# Designing an antibody Fv against a Pseudoruegeria H-type lectin domain protein

Target sequence, whose residues appear below without a prefix: MKDEVIRTPFIQQLLHLSSSSAVISATDELFNHVDTGDYMWTGDGERRVEMNFIFKQPFLDVPVMSIALSGADADQSTNLRFNLSAENVTATGFTAVFLTWDNTHIARASVSWTAIGPIAQPGAGRTSKTKG

Starting Fv, numbered sequentially along its heavy (H:) and light (L:) chains: VH: EVQLQQSGPELVKPGASVKISCKTSGYTFTKGLMYWVKQSLGKSLEWIGGNSPYSGKTTYKQFFKGKATLTVDKSSSTAYMELRSLTSEDSAVYYCARFGLIDGKRSIFWGQGTSVTVSS VL: DIVMTQSQKFMSTSVGDRVSVTCKSSQNVYSVLAWYQQKPGQSPKALIYSASTRYSGVPDHFTGSGSGTDFTLTISNVQSADLAEYFCQQRDTDSSTFGGGTKLEIK

This is the structural model for those sequences.
């Protein structure tokens, strides 16, 4: 079966707080391993899912990050264990890391993240970098 | 019935490479995890590494990095392990195993094993 | 690597007896431990995961116990079909290791 529309995950919303500061946030499903039988659901021991994000508009300096679980579906027969973090935070992006361990089995998880920091006004004096 | 059919026995010279296949039937190839295990004659099992056929993520035990290469071919429902720079220490039976779910219950299926003999 | 030690390489028992196969890890593996049965010339068969949970279709005379570093597979009312080698495995997806095995013999 072919999906009718190709969906872009983690659509970023940008809100200017002032002429020099903004909030960027997104919420979506980080992983679904139950439908595929992948390692967060069927594996054991220390396991992680990582996703790299590039902010839709770079900040002028490293933003303050908040990341939180917005939904989870987990095996009822074992203890829920996880750690969720924003790592390697720069002015241009970060890595979301979802870690589990022991015999925990997580079918799927959704996360919400928020970045707050200084941002250039449109057309301010620095040229954009080409991404590498 | 779920079956993992491995390629046949290999007799090879030191320094050569071998590629072992593991074909899945009776179970959706892209679901679950694939592991590879070595068993030397009269000895215990050694985990080599594994992959997720769906995502393509591959993990190797440190000792086997550089020795083994794990790949999958979704169109033929076949996983592969290539062993290179073979020595007599690589002589063993090699198994593939699948971890997955049947009717929501965790299951493991094993291939029949592939004997690799390295001799001069 | 985490070393998994099965101190008994061979064990002899009689049909109807109760036997315990032990496994010790060199460091805490929580409950991430599995047990396998292997008969001569055959592939391994999974018995237990998460230290104490039987796989589907495994008879209930196989019982797993323990956590941390000390684990036991108990075979109650031993049958002739239980003549096999038994392996423990700590099952971290990135660094799994197996014990050396314990061969069970029927007298």
């Amino acid at each position: 079966m072919k999906d009718e529309v190709i969906r872009t995950p983690f659509i970023q919303q940008l809100l200017h707080l002032s002429s020099s500061s903004a909030v960027i946030s997104a919420t979506d499903e980080l992983f679904n391993h139950v439908d595929t039988g992948d390692y967060m659901w069927t594996g054991d021991g220390e396991r992680r899912v990582e996703m790299n994000f590039i902010f839709k508009q770079p900040f002028l300096d490293v933003p303050v990050m908040s990341i939180a679980l917005s939904g989870a579906d987990a095996d009822q027969s074992t203890n829920l264990r996880f750690n969720l973090s924003a790592e390697n935070v720069t002015a241009t992006g970060f890595t979301a890391v979802f870690l589990t361990w022991d015999n925990t089995h997580i079918a799927r998880a959704s996360v919400s993240w928020t970045a707050i920091g200084p941002i250039a006004q449109p057309g301010a004096g620095r040229t954009s970098k080409t991404k590498g | 019935e779920v079956q993992l059919q491995q390629s046949g026995p290999e007799l090879v010279k030191p320094g050569a490479s071998v590629k072992i296949s593991c074909k899945t039937s009776g179970y959706t190839f892209t679901k679950g995890l694939m592991y590879w295990v070595k068993q030397s004659l009269g000895k215990s099992l050694e985990w080599i590494g594994g992959n997720s056929p769906y995502s393509g993520k591959t993990t190797y035990k440190q000792f086997f990095k550089g020795k083994a290469t794990l790949t999958v071919d979704k169109s033929s429902s076949t996983a592969y392990m290539e062993l290179r720079s073979l020595t007599s220490e690589d002589s063993a039976v090699y198994y593939c195993a699948r971890f997955g779910l049947i009717d929501g219950k965790r299951s493991i299926f094993w291939g029949q094993g592939t004997s690799v003999t390295v001799s001069s | 690597d985490i070393v998994m030690t099965q101190s008994q390489k061979f064990m002899s028992t009689s049909v109807g007896d109760r036997v315990s196969v032990t496994c010790k890890s060199s460091q805490n593996v929580y409950s991430v431990l599995a047990w396998y049965q292997q008969k001569p010339g055959q592939s391994p068969k999974a018995l237990i995961y998460s230290a104490s949970t039987r796989y589907s279709g495994v008879p209930d005379h196989f019982t797993g116990s323990g956590s941390g570093t000390d684990f036991t597979l108990t075979i109650s009312n031993v049958q002739s079909a239980d003549l096999a080698e038994y392996f423990c495995q700590q099952r971290d997806t990135d660094s799994s290791t197996f014990g050396g095995g314990t061969k069970l013999e029927i007298k």

However plausible they seem, all structures and binding effects here are computed, not measured.

## Around target Y39 and E46

Round 1. H:K57 only grazes target Y39 and R48, as L:D94 does E46. What do H:K57→Y and L:D94→S do?

Prediction: Together they are predicted to boost binding, and both enter the working design. H:Y57 rests against Y39, while L:S94 finds no steady partner. Aromatic packing may help, though neither mutation is tested alone.

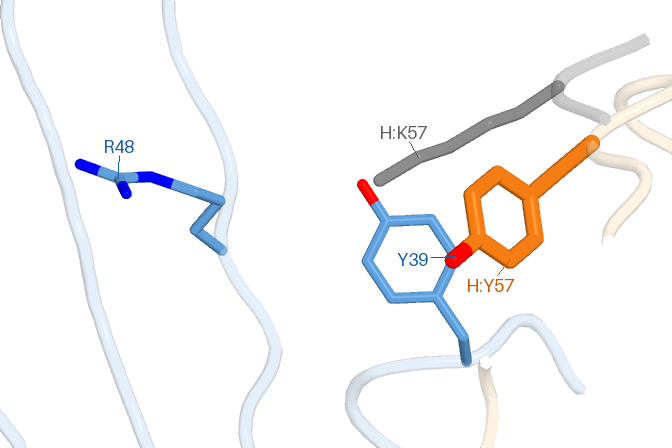
H:K57→Y beside Y39 and R48, with the old side chain gray, the new one orange and target residues blue. The close-ups each come from a single predicted structure, whose polar contacts are dashed; the text follows the consensus of the predictions, so the two can differ.

Round 2. L:D92 hydrogen-bonds to the backbone of E46. How does L:D92→S fare?

Prediction: Predicted affinity rises, and the serine stays. It bonds with E46 backbone to backbone, and L:R91 settles against D44, although L:T93 loses its bonds there. Removing a negative charge near these acidic residues probably eases repulsion.

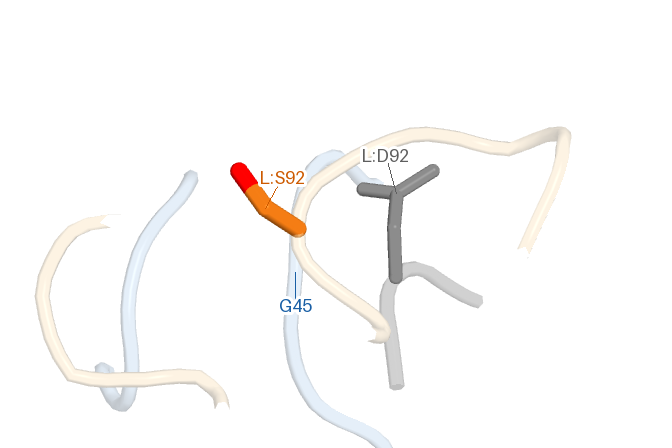
L:D92→S near target G45, with the old binder overlaid on the new pose.

## The T36–T42 stretch and the D102–H105 loop

Round 3. H:G32 shares a backbone hydrogen bond with T36, and L:Y30 lies against W101 and D102. What follows from H:G32→Y with L:Y30→A?

Prediction: The pair comes out far behind in the prediction and is dropped. No reliable pose emerges, so the cause is uncertain; tyrosine may block the close approach that glycine allows.

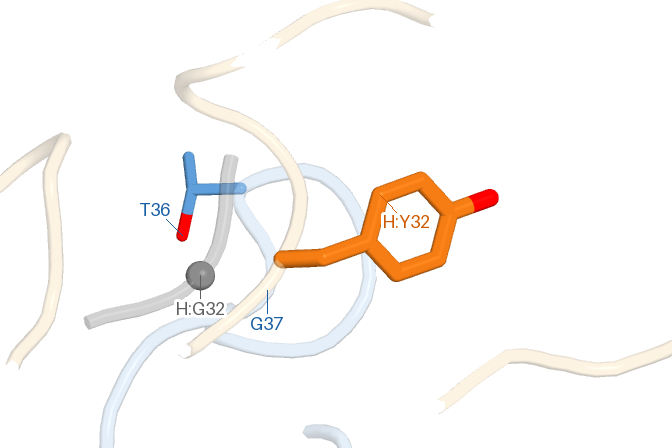
H:G32→Y beside target T36 and G37.

Round 4. H:L33 nestles against D38, Y39 and T42. What about H:L33→K?

Prediction: Predicted affinity falls sharply, so leucine remains. Lysine merely brushes Y39 and T42, suggesting that snug packing matters more here than a positive charge near D38.

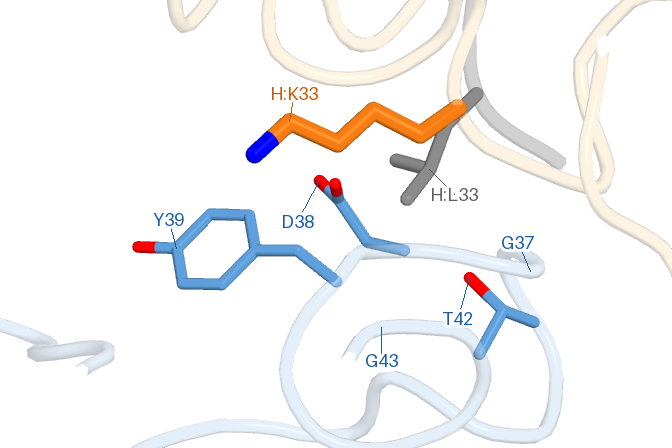
H:L33→K among target D38, Y39 and T42.

Round 5. H:R106 hydrogen-bonds to the W41 backbone and to H105, which it also leans on; L:Y30 contacts W101 and D102. How do H:R106→F and L:Y30→S fare?

Prediction: They are predicted to diminish binding greatly and are discarded. The binder cannot be placed with confidence, perhaps because phenylalanine cannot supply arginine's hydrogen bonds.

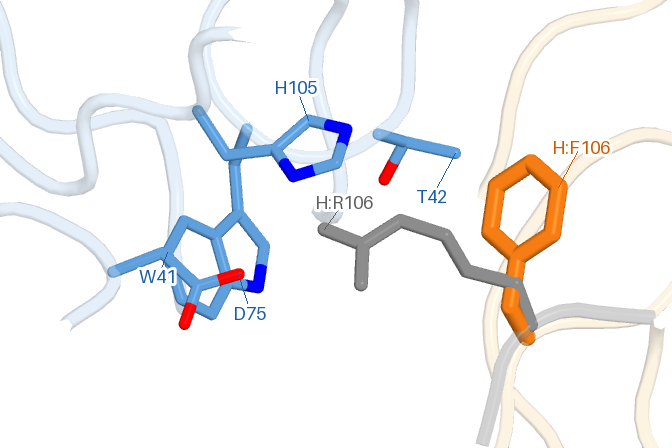
H:R106→F near target W41, D75 and H105, with the variant overlaid on the earlier pose.

Round 6. L:V32 touches D44, G45 and D102, while L:S50 hardly reaches N103. What comes of L:V32→A with L:S50→N?

Prediction: Predicted affinity is higher, and both join the working design. L:A32 sits against N103, and L:N50 hydrogen-bonds to it while touching T78. L:S31 gains a bond to N103 and L:S92 to D102, though L:R91 loses its salt bridge with D44. The smaller alanine may let its polar neighbours fit this loop better.

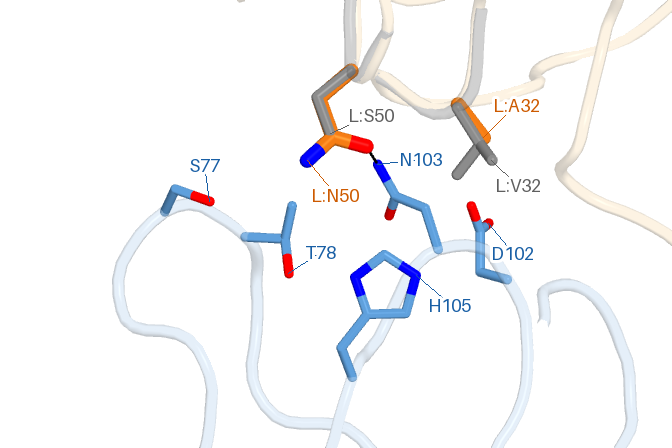
L:V32→A and L:S50→N near target T78, D102 and N103, with the old binder overlaid on the new pose.

Round 7. H:Y57 rests on Y39 and R47, and L:S92 hydrogen-bonds to D102. What do H:Y57→F and L:S92→R do?

Prediction: Predicted affinity is essentially unchanged, and neither is adopted. Phenylalanine keeps the same packing, so the hydroxyl looks dispensable. L:R92 forms a salt bridge with D102, possibly offset by lost hydrogen bonds, including that of L:S94 to E46.

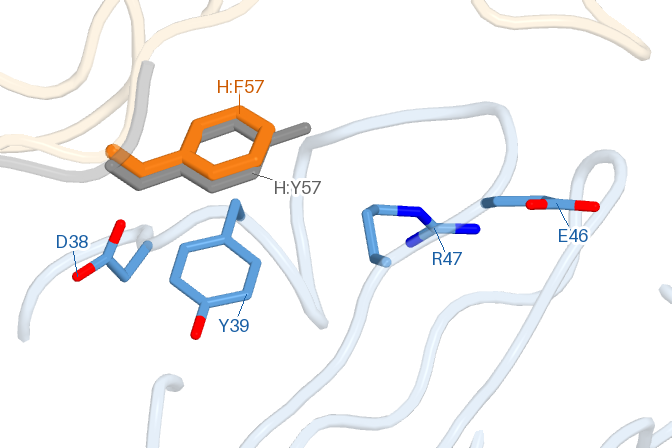
H:Y57→F beside target Y39 and R47.

## Around target W41, T42 and D44

Round 8. H:L33 contacts Y39 and T42, and H:L101 contacts W41 and T42. What happens with H:L33→R and H:L101→Y?

Prediction: This variant is far inferior by the score and is set aside. H:R33 keeps T42 but loses Y39, while H:Y101 hydrogen-bonds to W41. Given round 4, the charged replacement for H:L33 is the likelier cause.

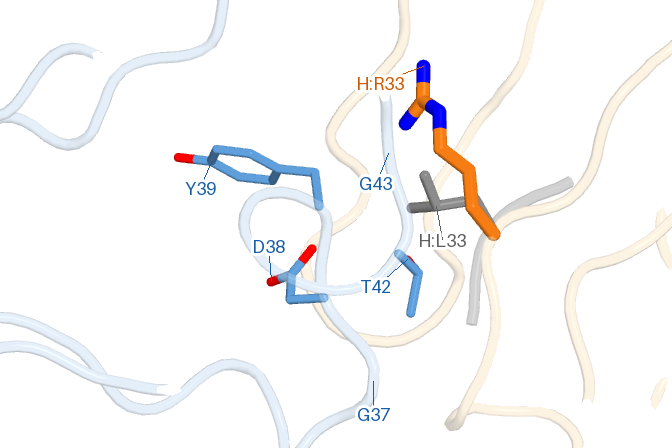
H:L33→R near target Y39 and T42.

Round 9. H:R106 packs and hydrogen-bonds with W41 and H105, and forms a salt bridge with D75. What does H:R106→L do alone?

Prediction: Predicted affinity is lower, so arginine stays. Leucine touches only T42, apparently a poor exchange for that polar network.

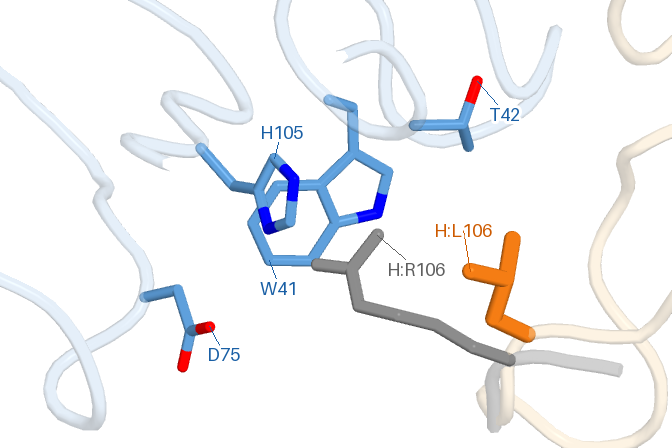
H:R106→L among target W41, T42, D75 and H105.

Round 10. L:R91 lies against D44. What is the effect of L:R91→E?

Prediction: Predicted affinity falls steeply, and the mutation is rejected. There is no dependable pose to inspect, but repulsion between glutamate and D44 is plausible.

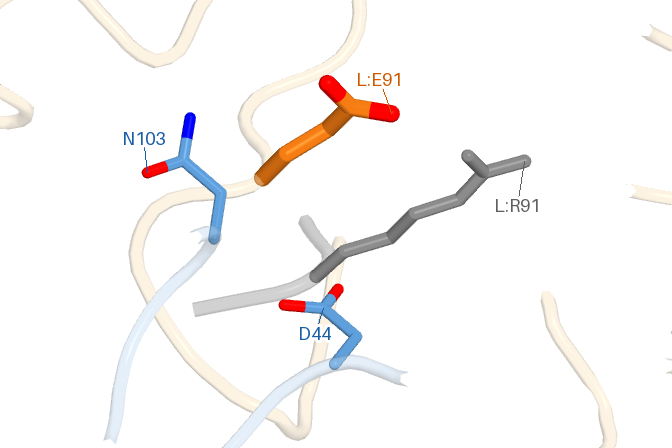
L:R91→E near target D44 and N103.

Round 11. H:S52 hydrogen-bonds to D38, and H:R106 engages W41, D75 and H105. What about H:S52→G with H:R106→K?

Prediction: They come out far behind in the prediction, and neither is kept. Glycine loses the D38 bond. Lysine still bonds to W41 and H105 but gives up the packing and the D75 salt bridge. Either mutation could be responsible.

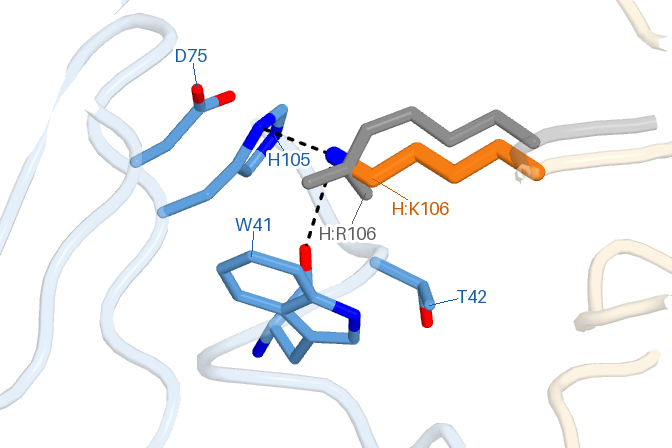
H:R106→K beside target W41, D75 and H105.

Round 12. H:L33 sits against Y39 and T42, and L:R91 against D44. How do H:L33→Y and L:R91→N compare?

Prediction: Predicted affinity is much lower, so the working design stands. H:Y33 adds contact with G43 and a backbone bond to T42, and L:N91 hydrogen-bonds to D44. These gains may be outweighed by the missing positive charge and by lost bonds from L:S31 to N103 and L:S94 to E46.

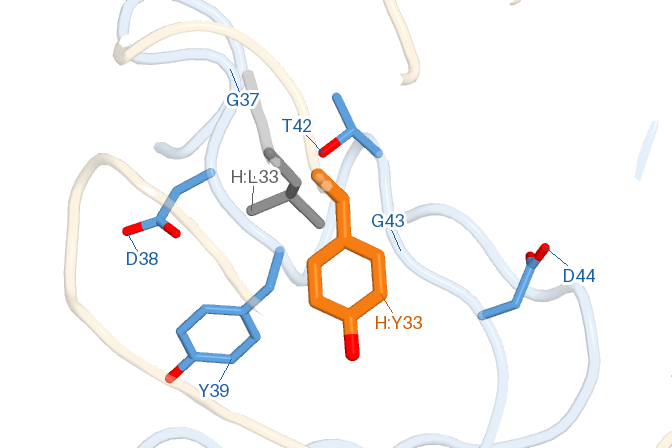
H:L33→Y beside target Y39, T42 and G43.

Round 13. H:Y54 leans on T36, and L:R91 on D44. What follows from H:Y54→S with L:R91→I?

Prediction: The pair is predicted to diminish binding severely and is left behind. Both contacts persist, with new hydrogen bonds from H:S54 to D38 and between the L:I91 and G45 backbones, but H:R106 loses its D75 salt bridge. That loss, or removal of the ring or the charge, could explain the result.

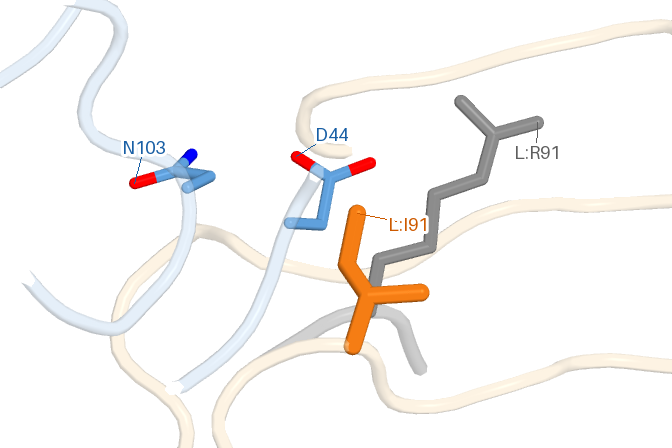
L:R91→I near target D44 and N103.

Round 14. H:F99 scarcely meets T42, while H:L101 rests on W41 and T42. What do H:F99→K and H:L101→Y do?

Prediction: They come out ahead in the prediction and are carried forward. H:K99 bonds to the T42 backbone and forms a salt bridge with D44, while H:Y101 lies against V34 and W41. Charge pairing and ring packing may both contribute.

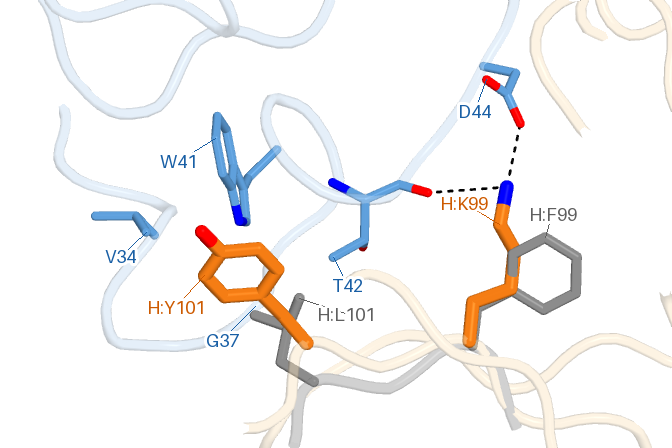
H:F99→K and H:L101→Y among target V34, W41, T42 and D44.

Round 15. H:T30 skims T36, and H:Y35 is only loosely in touch with T42, G43 and D44. What comes of H:T30→Y with H:Y35→R?

Prediction: Predicted affinity falls heavily, and both are dropped. H:Y30 stays peripheral. H:R35 forms a salt bridge with D44, but packing is lost between H:Y101 and V34 and between H:R106 and W41. Another long cation may crowd a site that H:K99 already serves.

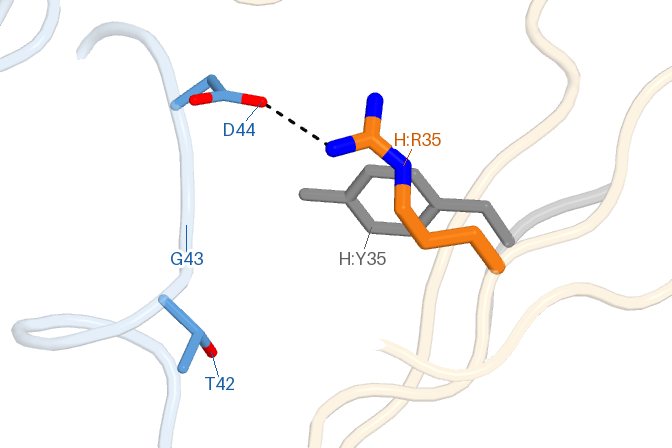
H:Y35→R near target T42, G43 and D44.

## The light chain at target D102 and N103

Round 16. L:A32 touches N103, and L:N50 hydrogen-bonds to it. How do L:A32→L and L:N50→Y fare?

Prediction: By the score they are far inferior, and neither is retained. Leucine reaches D44, D102 and N103, and tyrosine still bonds to N103. However, L:S31, L:S92 and L:S94 lose the hydrogen bonds gained in round 6, suggesting that the added bulk displaces them.

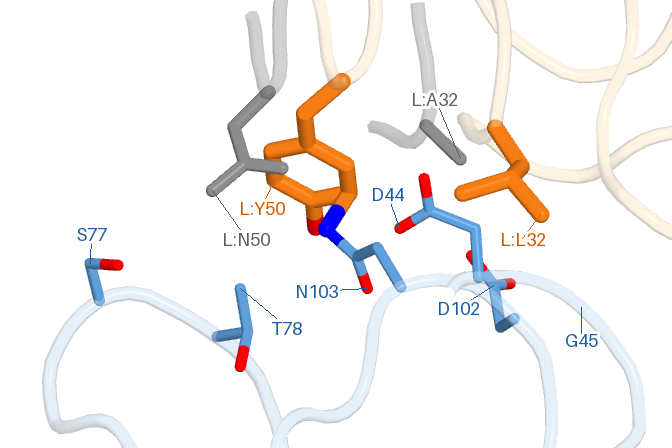
L:A32→L and L:N50→Y near target D44, D102 and N103.

Round 17. L:Y30 rests against D102. What does L:Y30→S do alone?

Prediction: Predicted affinity holds about level, and tyrosine stays. Serine trades packing for a hydrogen bond to D102. This tolerance points to the heavy-chain mutation as the problem in round 5 and, less directly, in round 3.

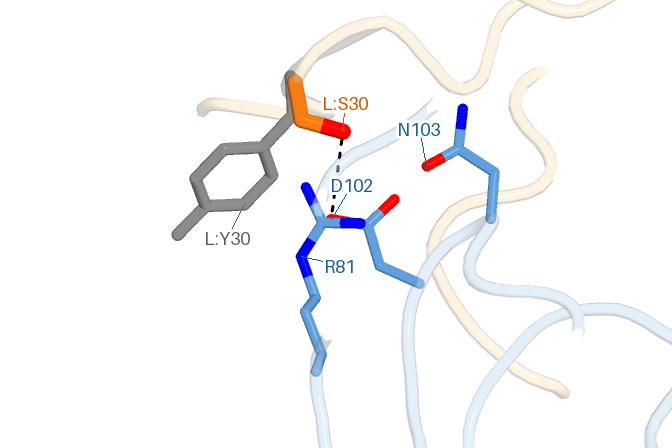
L:Y30→S near target R81, D102 and N103.

## The whole interface

The best design comes from round 14 and has far higher predicted affinity than the start. It carries H:K57→Y, H:F99→K, H:L101→Y, L:V32→A, L:S50→N, L:D92→S and L:D94→S.

Final sequence: VH: EVQLQQSGPELVKPGASVKISCKTSGYTFTKGLMYWVKQSLGKSLEWIGGNSPYSGYTTYKQFFKGKATLTVDKSSSTAYMELRSLTSEDSAVYYCARKGYIDGKRSIFWGQGTSVTVSS VL: DIVMTQSQKFMSTSVGDRVSVTCKSSQNVYSALAWYQQKPGQSPKALIYNASTRYSGVPDHFTGSGSGTDFTLTISNVQSADLAEYFCQQRSTSSSTFGGGTKLEIK

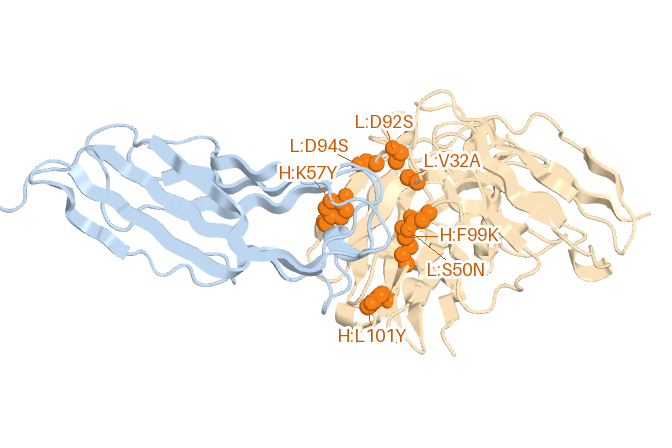
The final complex, with the target pale blue, the binder pale orange and side chains changed from the start as orange spheres.

What does this target want from a binder?

The predictions favor well-placed positive charges facing its acidic loops: H:K99 and L:R91 at D44, and H:R106 spanning D75, W41 and H105. Around Y39 and W41 they favor leucine at H:33 and aromatic rings at H:57 and H:101. Small or polar residues suit the close approaches: H:G32 at T36 and G37, H:S52 at D38, L:A32 and L:N50 at N103, and L:S92 and L:S94 at D102 and E46. Many of these preferences rest on paired mutations, so individual credit is uncertain.

The predictions argue against acidic side chains near D44 and E46, a positive charge at H:33, replacing either interface arginine, and bulk at the close approaches. A new hydrogen bond or salt bridge is no assurance of higher predicted affinity, especially when neighbouring contacts are lost.